Scientist: The target is the large ribosomal subunit protein eL33 from Thermoprotei, and the binder is an antibody Fv.

Target sequence: MSKAKEEVKCTGVVLGYRRGSNTQYVNQVLIKVFSPNIKNVSNLIGSKVIVRDKYGNEYRGKIIRAHARGRNNVVIAVFNTNLPGQAIGAEALII

Starting design: VH: EVQLVESGGGLVQPGRSLRLSCTASGFTFSKSIMSWVRQAPGKGLEWVAEIYIEDNGVHTEYAESVKGRFTISRDDSKSIVYLQMNSLRTEDTALYYCTRDAKKRRYGPPYYVYGMDVWGKGTTVTVSS VL: DIQMTQSPSSVSASVGDRVTITCRASQSVSDFLNWYQQKPGKAPKLLIYAADSLQSGVPSRFSGSGSGTDFTLTISSLQPEDFASYFCQQTLFETLTFGGGTKVEME

Predicted structure:
Amino acid sequence: MSKAKEEVKCTGVVLGYRRGSNTQYVNQVLIKVFSPNIKNVSNLIGSKVIVRDKYGNEYRGKIIRAHARGRNNVVIAVFNTNLPGQAIGAEALII
Amino acid sequence: EVQLVESGGGLVQPGRSLRLSCTASGFTFSKSIMSWVRQAPGKGLEWVAEIYIEDNGVHTEYAESVKGRFTISRDDSKSIVYLQMNSLRTEDTALYYCTRDAKKRRYGPPYYVYGMDVWGKGTTVTVSS
Amino acid sequence: DIQMTQSPSSVSASVGDRVTITCRASQSVSDFLNWYQQKPGKAPKLLIYAADSLQSGVPSRFSGSGSGTDFTLTISSLQPEDFASYFCQQTLFETLTFGGGTKVEME
């Protein structure tokens, strides 16, 4: 087990930008969470998120809510900057 | 036996109101997401609203086409879901289904999804002048 | 809102045929996609959830595939009871969206 895994709660994948009715929030993304040990993704609210795109750029953010009130294993994260389209499909580390 | 039975449909004029009821039996109602889905004559399916209880809160969501006019509610002691439909329009004419949106486990790394695995027979709402 | 586009809108087929129905989302829905069957005068019935998982009691001739924006429902050998309409539904976003439907009818 690497040292990075001792700090990581779980991993996920960036699914796409958060959308309102007619609005797209380009600094907020949906993340599908892969966690056999987390029964309710609402427990991840407040956790830090790191996304690295295929070019090595790092984006840092925070989980702000469970998507659709936790109906699925999907959370919404807000980032310090707008995420570019190449971050879609990237691995997310949840700390 | 899991069952959903809708009632309360009928013929009404535009601008009027109706209240639909859905009586549930045969499952743990209080932990279930309940929804209304409608189907206009000869048309496809349109999700209308959902309601569920989590922790200390009641949560609802609505389709944009009905937001502000329709209200979904539930009475867990009677296992009934309601749809209060106000300011009805001709485009609200449809067969209204009550559904249970049930938690399903995906194989592989485990995570949960939902699917509407129980449907009532529907109740018809006709809005015309 | 997410647009869900099904094609074809109808297909004529014979018993024993392989039938393929497609569903396209206007943006990625990952694998959060369900398929439903609706026979005339009946309520819909869940067939497939999470893009490729078969609901209990559904015959193995039904299968689903796809992820992201493009999804397929396949009936490997059409049976007489399979003449029906089929609907996809995305379940990722807060407003749940159905496709327009595909009617499978006897040739």

What is the site like?

Colleague: It is a patch of mostly loops and strands, rich in basic side chains. All the structures and binding outcomes here are computed rather than measured. Numbering is sequential along each chain; binder residues carry VH or VL, and the rest are the target's.

At the start, Arg71 forms salt bridges with VH Glu50 and VH Asp101 and lies against VH Ile33 and VH Tyr114. Arg69 meets CDR-H2, while Lys32 faces CDR-L1.

Scientist: What does VL Phe32Arg do in CDR-L1?

Colleague: It is expected to reduce affinity. The phenylalanine rests against target Lys32, Asn72 and Val74, whereas the arginine candidate has no reliable pose. Trading a flat ring for a positive charge beside a lysine is probably unfavorable.

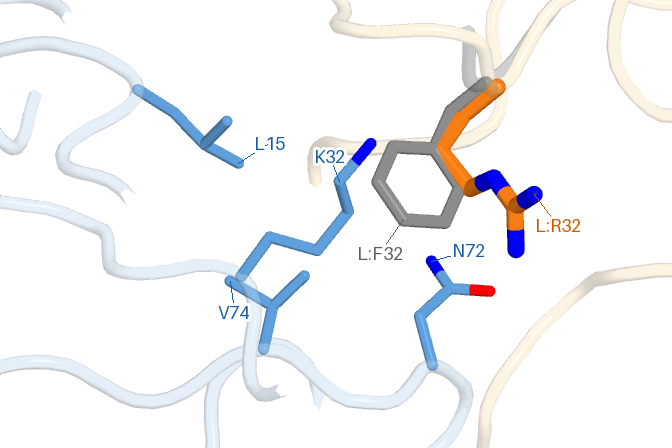
VL Phe32Arg is overlaid on the earlier pose, with the old side chain gray, the new one orange, and target Leu15, Lys32, Asn72 and Val74 blue. Here and below, any dashes link polar atoms that lie close in one sampled model; the discussion ignores those that don't recur across predictions.

Scientist: And VH Ile53Thr with VH Asp101Glu?

Colleague: Expected affinity falls. VH Ile53, in CDR-H2, has no stable target contact, while VH Asp101, in CDR-H3, pairs with Arg71. The candidate cannot be placed confidently. A longer acid may fit that salt bridge poorly, but either replacement could be responsible.

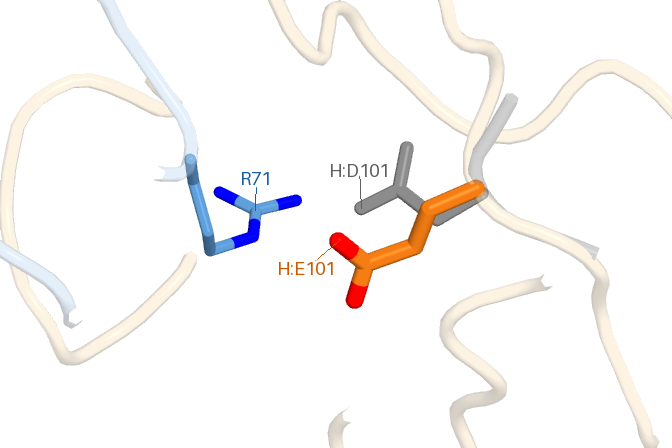
VH Asp101Glu is overlaid on the earlier pose beside target Arg71.

Scientist: What about VH Tyr52Glu with VH Tyr114Trp?

Colleague: This pair is expected to reduce affinity too. VH Tyr52, in CDR-H2, hydrogen-bonds to the Ala68 backbone and lies against Arg69 and Arg71; VH Tyr114 flanks Arg71 from CDR-H3. No dependable pose emerges, so an extra acid near these arginines seems to be no guarantee of a fit.

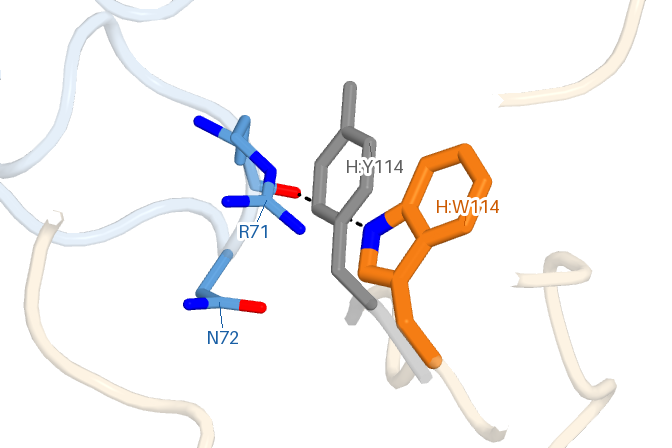
VH Tyr114Trp appears with target Arg71 and Asn72.

Scientist: Suppose VH Tyr52Trp accompanies VH Tyr114Trp instead?

Colleague: The prediction is again reduced affinity, so the starting design remains the running best. Both positions stay aromatic, but the new contacts are uncertain. Larger rings may crowd the arginines, although neither replacement is tested alone.

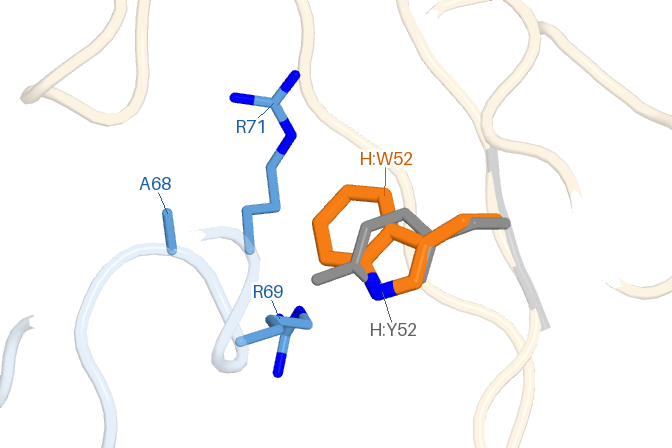
VH Tyr52Trp is overlaid on the earlier pose near target Ala68, Arg69 and Arg71.

Scientist: How does VH Tyr52Phe fare?

Colleague: It is expected to enhance affinity, and this candidate becomes the running best. Removing the hydroxyl removes the hydrogen bond to Ala68, and the phenylalanine makes no persistent target contact in this prediction. The contacts do not explain the gain.

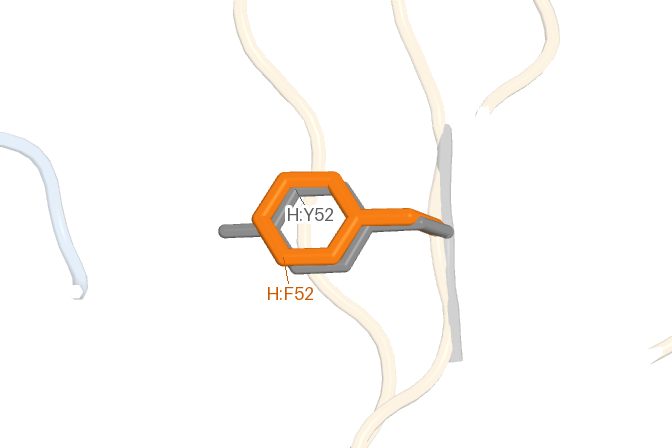
VH Tyr52Phe is shown with the old binder overlaid on the new pose.

Scientist: What about VH Arg105Ser with VL Ser30Asp?

Colleague: Expected affinity is essentially unchanged, so the pair is not kept. VH Arg105, in CDR-H3, only grazes Pro36, and serine has no lasting contact. In CDR-L1, VL Asp30 keeps the packing against Leu15 and adds a salt bridge to Lys32. CDR-H3 also gains contacts with Ser35 and Asn73, without net benefit.

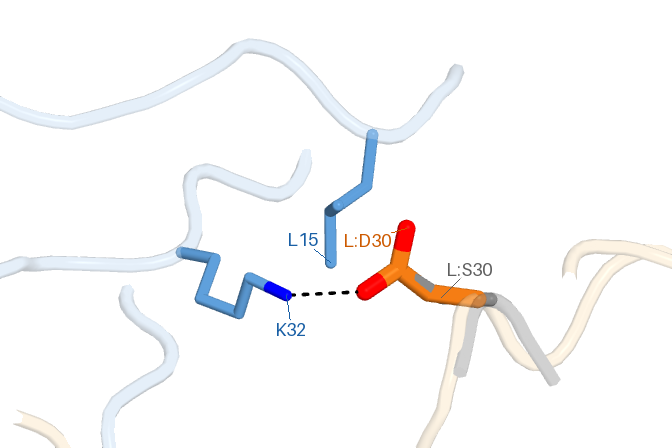
VL Ser30Asp appears with target Leu15 and Lys32.

Scientist: And VL Ser30Asp alone?

Colleague: On its own it is expected to enhance affinity, and it joins the running best. The aspartate again touches Leu15 and pairs with Lys32, and VH Pro110 gains a backbone hydrogen bond to Ser35. More negative charge beside the lysine plausibly helps. The comparison suggests that VH Arg105Ser offsets this gain, for reasons the contacts leave unclear.

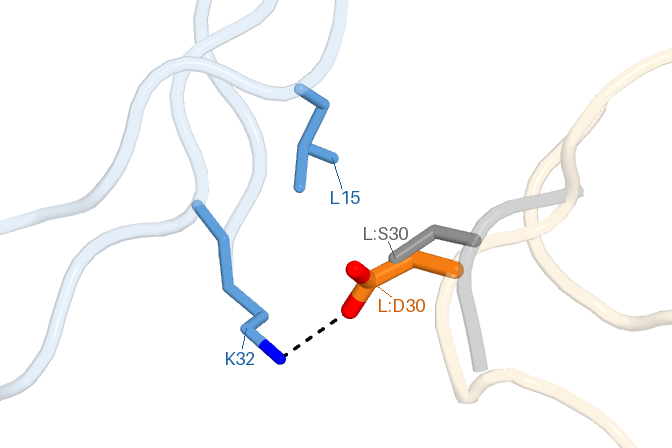
VL Ser30Asp is shown beside target Leu15 and Lys32.

Scientist: What happens with VH Phe52Tyr plus VH Pro109Lys?

Colleague: A large reduction in affinity is expected. In the running best, VH Phe52 now lies against Arg69, and VH Pro109, in CDR-H3, against Phe34. The candidate has no trustworthy pose. It reverses an earlier gain and puts a flexible, charged residue in place of proline, so both changes may contribute.

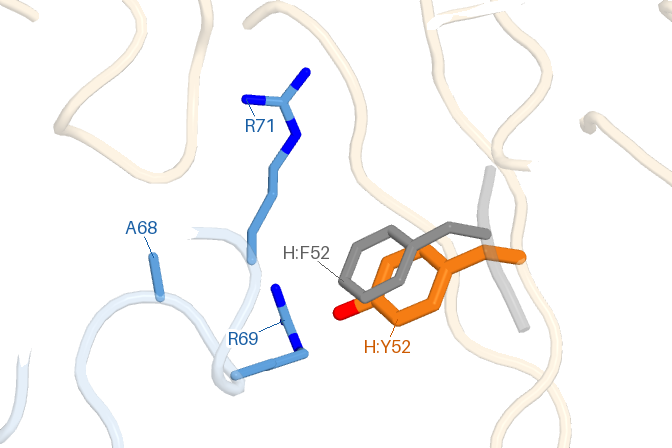
VH Phe52Tyr appears with target Ala68, Arg69 and Arg71.

Scientist: What does VH Pro109Asn do?

Colleague: It is expected to reduce affinity. Asparagine gives up the contact with Phe34, and VH Glu54 loses its hydrogen bond to Asn40, although VH Tyr112 gains one to the Asn72 backbone. Proline probably offers both a nonpolar surface for the target's ring and a restraint on the loop.

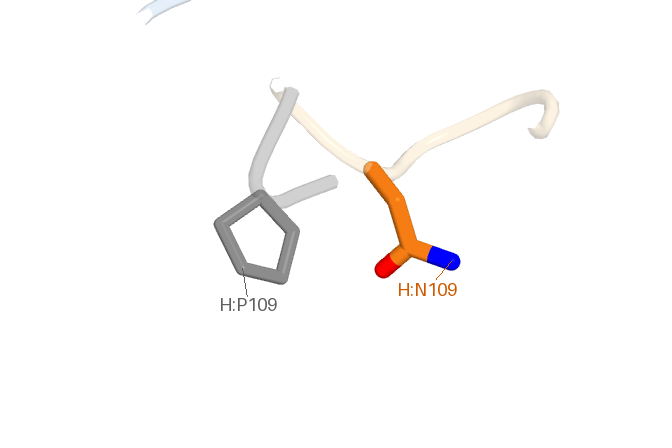
VH Pro109Asn is shown with the old binder overlaid on the new pose.

Scientist: And VH Glu50Thr with VL Leu92Thr?

Colleague: Together they are expected to reduce affinity sharply. VH Glu50, in CDR-H2, forms salt bridges with Arg69 and Arg71. VL Leu92, in CDR-L3, touches Val74, and its backbone hydrogen-bonds to His67 and Asn72. The candidate's placement is uncertain. Losing the charge, the leucine's nonpolar reach, or both could account for this.

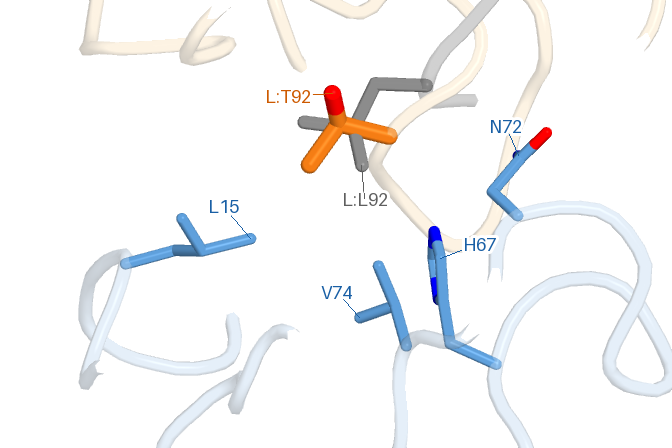
VL Leu92Thr appears with target Leu15, His67, Asn72 and Val74.

Scientist: How about VH Glu54Asn with VH Asp101Gln?

Colleague: This pair is expected to enhance affinity, and both are carried forward. In CDR-H2, VH Glu54 hydrogen-bonds to Asn40; the asparagine instead rests against it and bonds to the Arg69 backbone. Nearby, VH Asn56 gains hydrogen bonds to Asn40 and Ser42. VH Gln101 holds Arg71 by a hydrogen bond in place of the salt bridge. Amides can both donate and accept hydrogen bonds, which may suit this polar patch, but neither replacement can be credited separately.

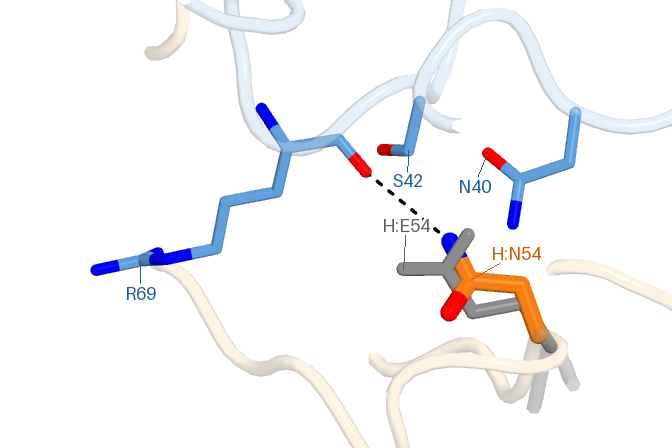
VH Glu54Asn appears with target Asn40, Ser42 and Arg69.

Scientist: What comes of VH Tyr112His with VL Asp31Glu?

Colleague: Expected affinity drops steeply. VH Tyr112, in CDR-H3, lies against Pro36 and hydrogen-bonds to its backbone, while VL Asp31, in CDR-L1, pairs with Lys32. No reliable pose results. A shorter ring or a longer acid could each upset that geometry.

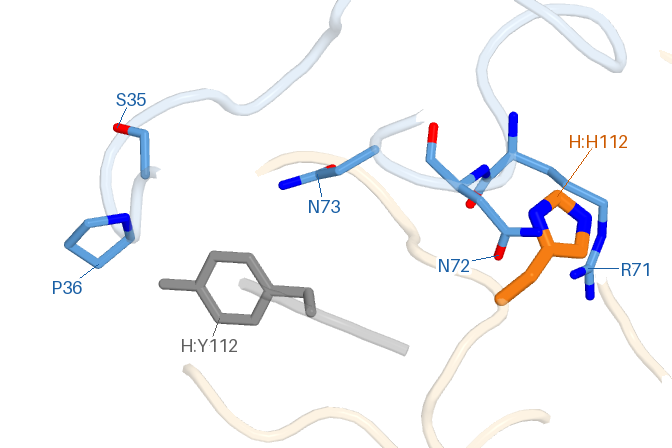
VH Tyr112His is overlaid on the earlier pose near target Ser35, Pro36, Arg71, Asn72 and Asn73.

Scientist: And VH Arg105Met?

Colleague: Affinity is expected to stay about level, and the running best stands. The arginine's faint touch on Pro36 gives way to no stable contact. Its charge seems dispensable, although the serine candidate cautions that not every side chain need be equivalent here.

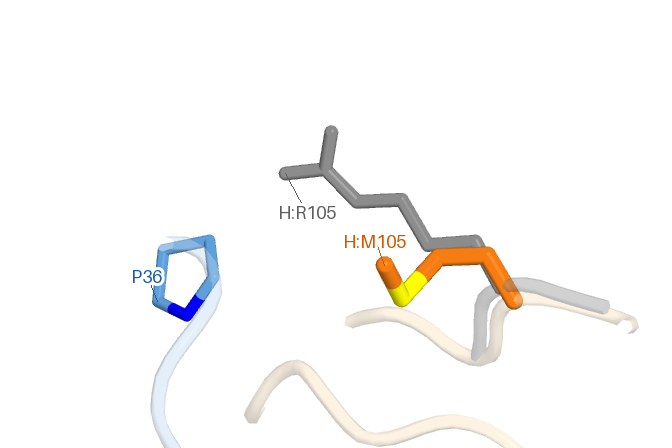
VH Arg105Met appears with target Pro36.

Scientist: What about VL Phe32Thr?

Colleague: It is expected to reduce affinity greatly. Threonine keeps none of the ring's packing with Lys32, Asn72 and Val74. The pose shifts, and VH loses contacts with Asn40, Phe34 and Ser35. With arginine also unfavorable here, the broad nonpolar ring probably helps seat the whole Fv.

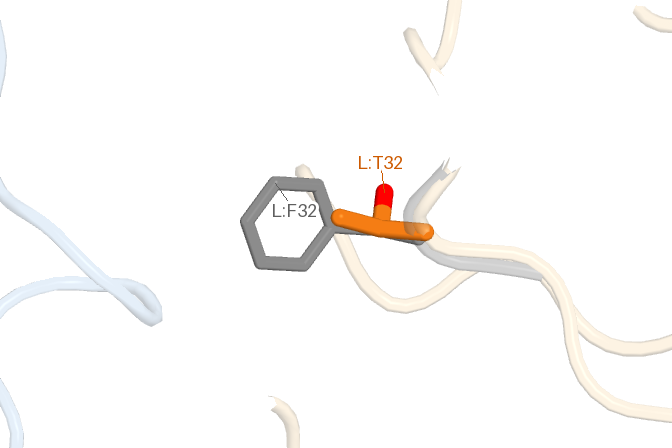
VL Phe32Thr is shown with the old binder overlaid on the new pose.

Scientist: How does VH Pro110Tyr fare in CDR-H3?

Colleague: Predicted affinity is much reduced. The proline sits against Pro36, and its backbone bonds to that of Ser35. With tyrosine, the binder cannot be positioned confidently, perhaps because the bulkier residue reshapes a closely fitted loop.

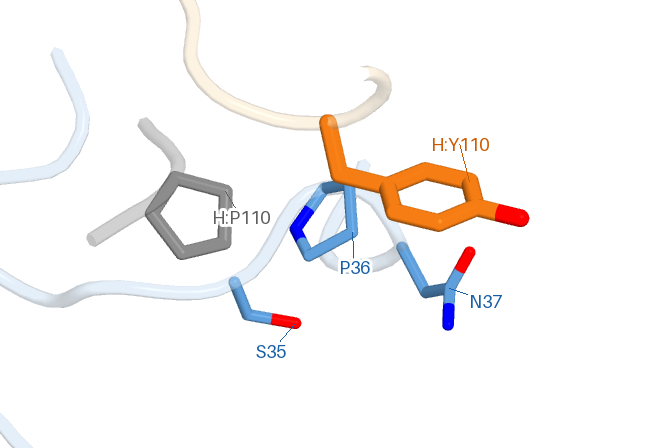
VH Pro110Tyr is overlaid on the earlier pose near target Ser35, Pro36 and Asn37.

Scientist: And VL Asp31Glu by itself?

Colleague: That is expected to reduce affinity severely. Aspartate forms a salt bridge with Lys32, whereas glutamate yields no convincing pose despite having the same charge, so length appears to matter. This replacement could explain the loss seen alongside VH Tyr112His, leaving the histidine's own effect unknown.

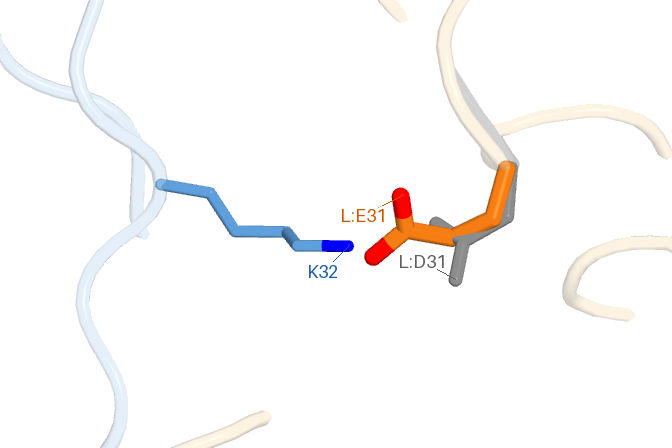
VL Asp31Glu is overlaid on the earlier pose beside target Lys32.

Scientist: What does VH Asp55Ser do in CDR-H2?

Colleague: A large reduction in affinity is predicted. The aspartate only brushes Asn40, yet the serine candidate lacks a dependable pose. Direct contacts do not explain this; an effect on loop shape or overall charge is possible.

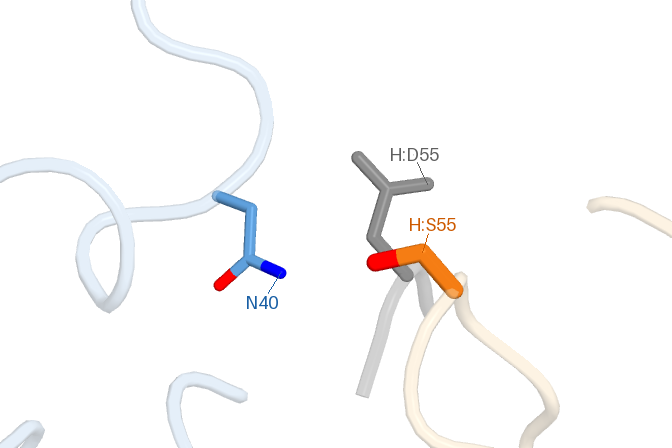
VH Asp55Ser is overlaid on the earlier pose beside target Asn40.

Scientist: Which design is best overall?

Colleague: It carries VH Tyr52Phe, VH Glu54Asn, VH Asp101Gln and VL Ser30Asp. Together these are expected to enhance affinity greatly over the start, and the interface is predicted with confidence.

Final design: VH: EVQLVESGGGLVQPGRSLRLSCTASGFTFSKSIMSWVRQAPGKGLEWVAEIFINDNGVHTEYAESVKGRFTISRDDSKSIVYLQMNSLRTEDTALYYCTRQAKKRRYGPPYYVYGMDVWGKGTTVTVSS VL: DIQMTQSPSSVSASVGDRVTITCRASQSVDDFLNWYQQKPGKAPKLLIYAADSLQSGVPSRFSGSGSGTDFTLTISSLQPEDFASYFCQQTLFETLTFGGGTKVEME

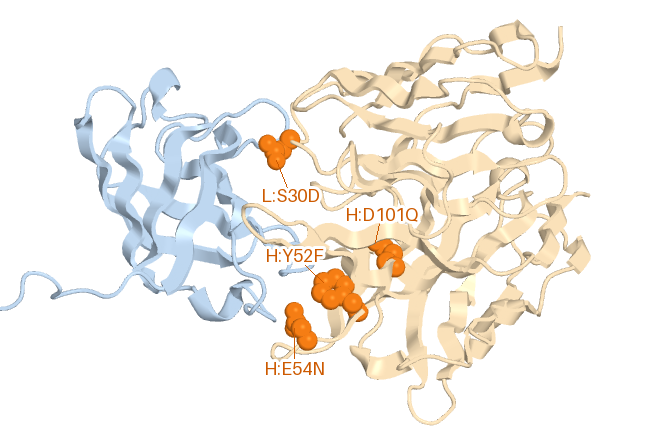
The final complex shows the target in pale blue and the binder in pale orange, with side chains that differ from the start as orange spheres.

Scientist: So what does this target want from a binder?

Colleague: Around Arg69 and Arg71, the predictions favor an acid at VH Glu50 and ring packing from VH Phe52 and VH Tyr114. They also favor the amides VH Asn54 and VH Gln101 as a pair, with VH Asn56 reaching Asn40 and Ser42. At Lys32, they favor the short acids VL Asp30 and VL Asp31 beside the ring of VL Phe32, with nonpolar VL Leu92 against Val74. Along Phe34 to Pro36, they favor the compact, rigid VH Pro109 and VH Pro110, accompanied by VH Tyr111 and VH Tyr112.

They argue against lengthening VL Asp31, making VL Phe32 small or positive, and replacing either proline. Tryptophans around Arg71 fare poorly, though only combinations are tested. VH Asp55 is also best retained, however little of the target it touches.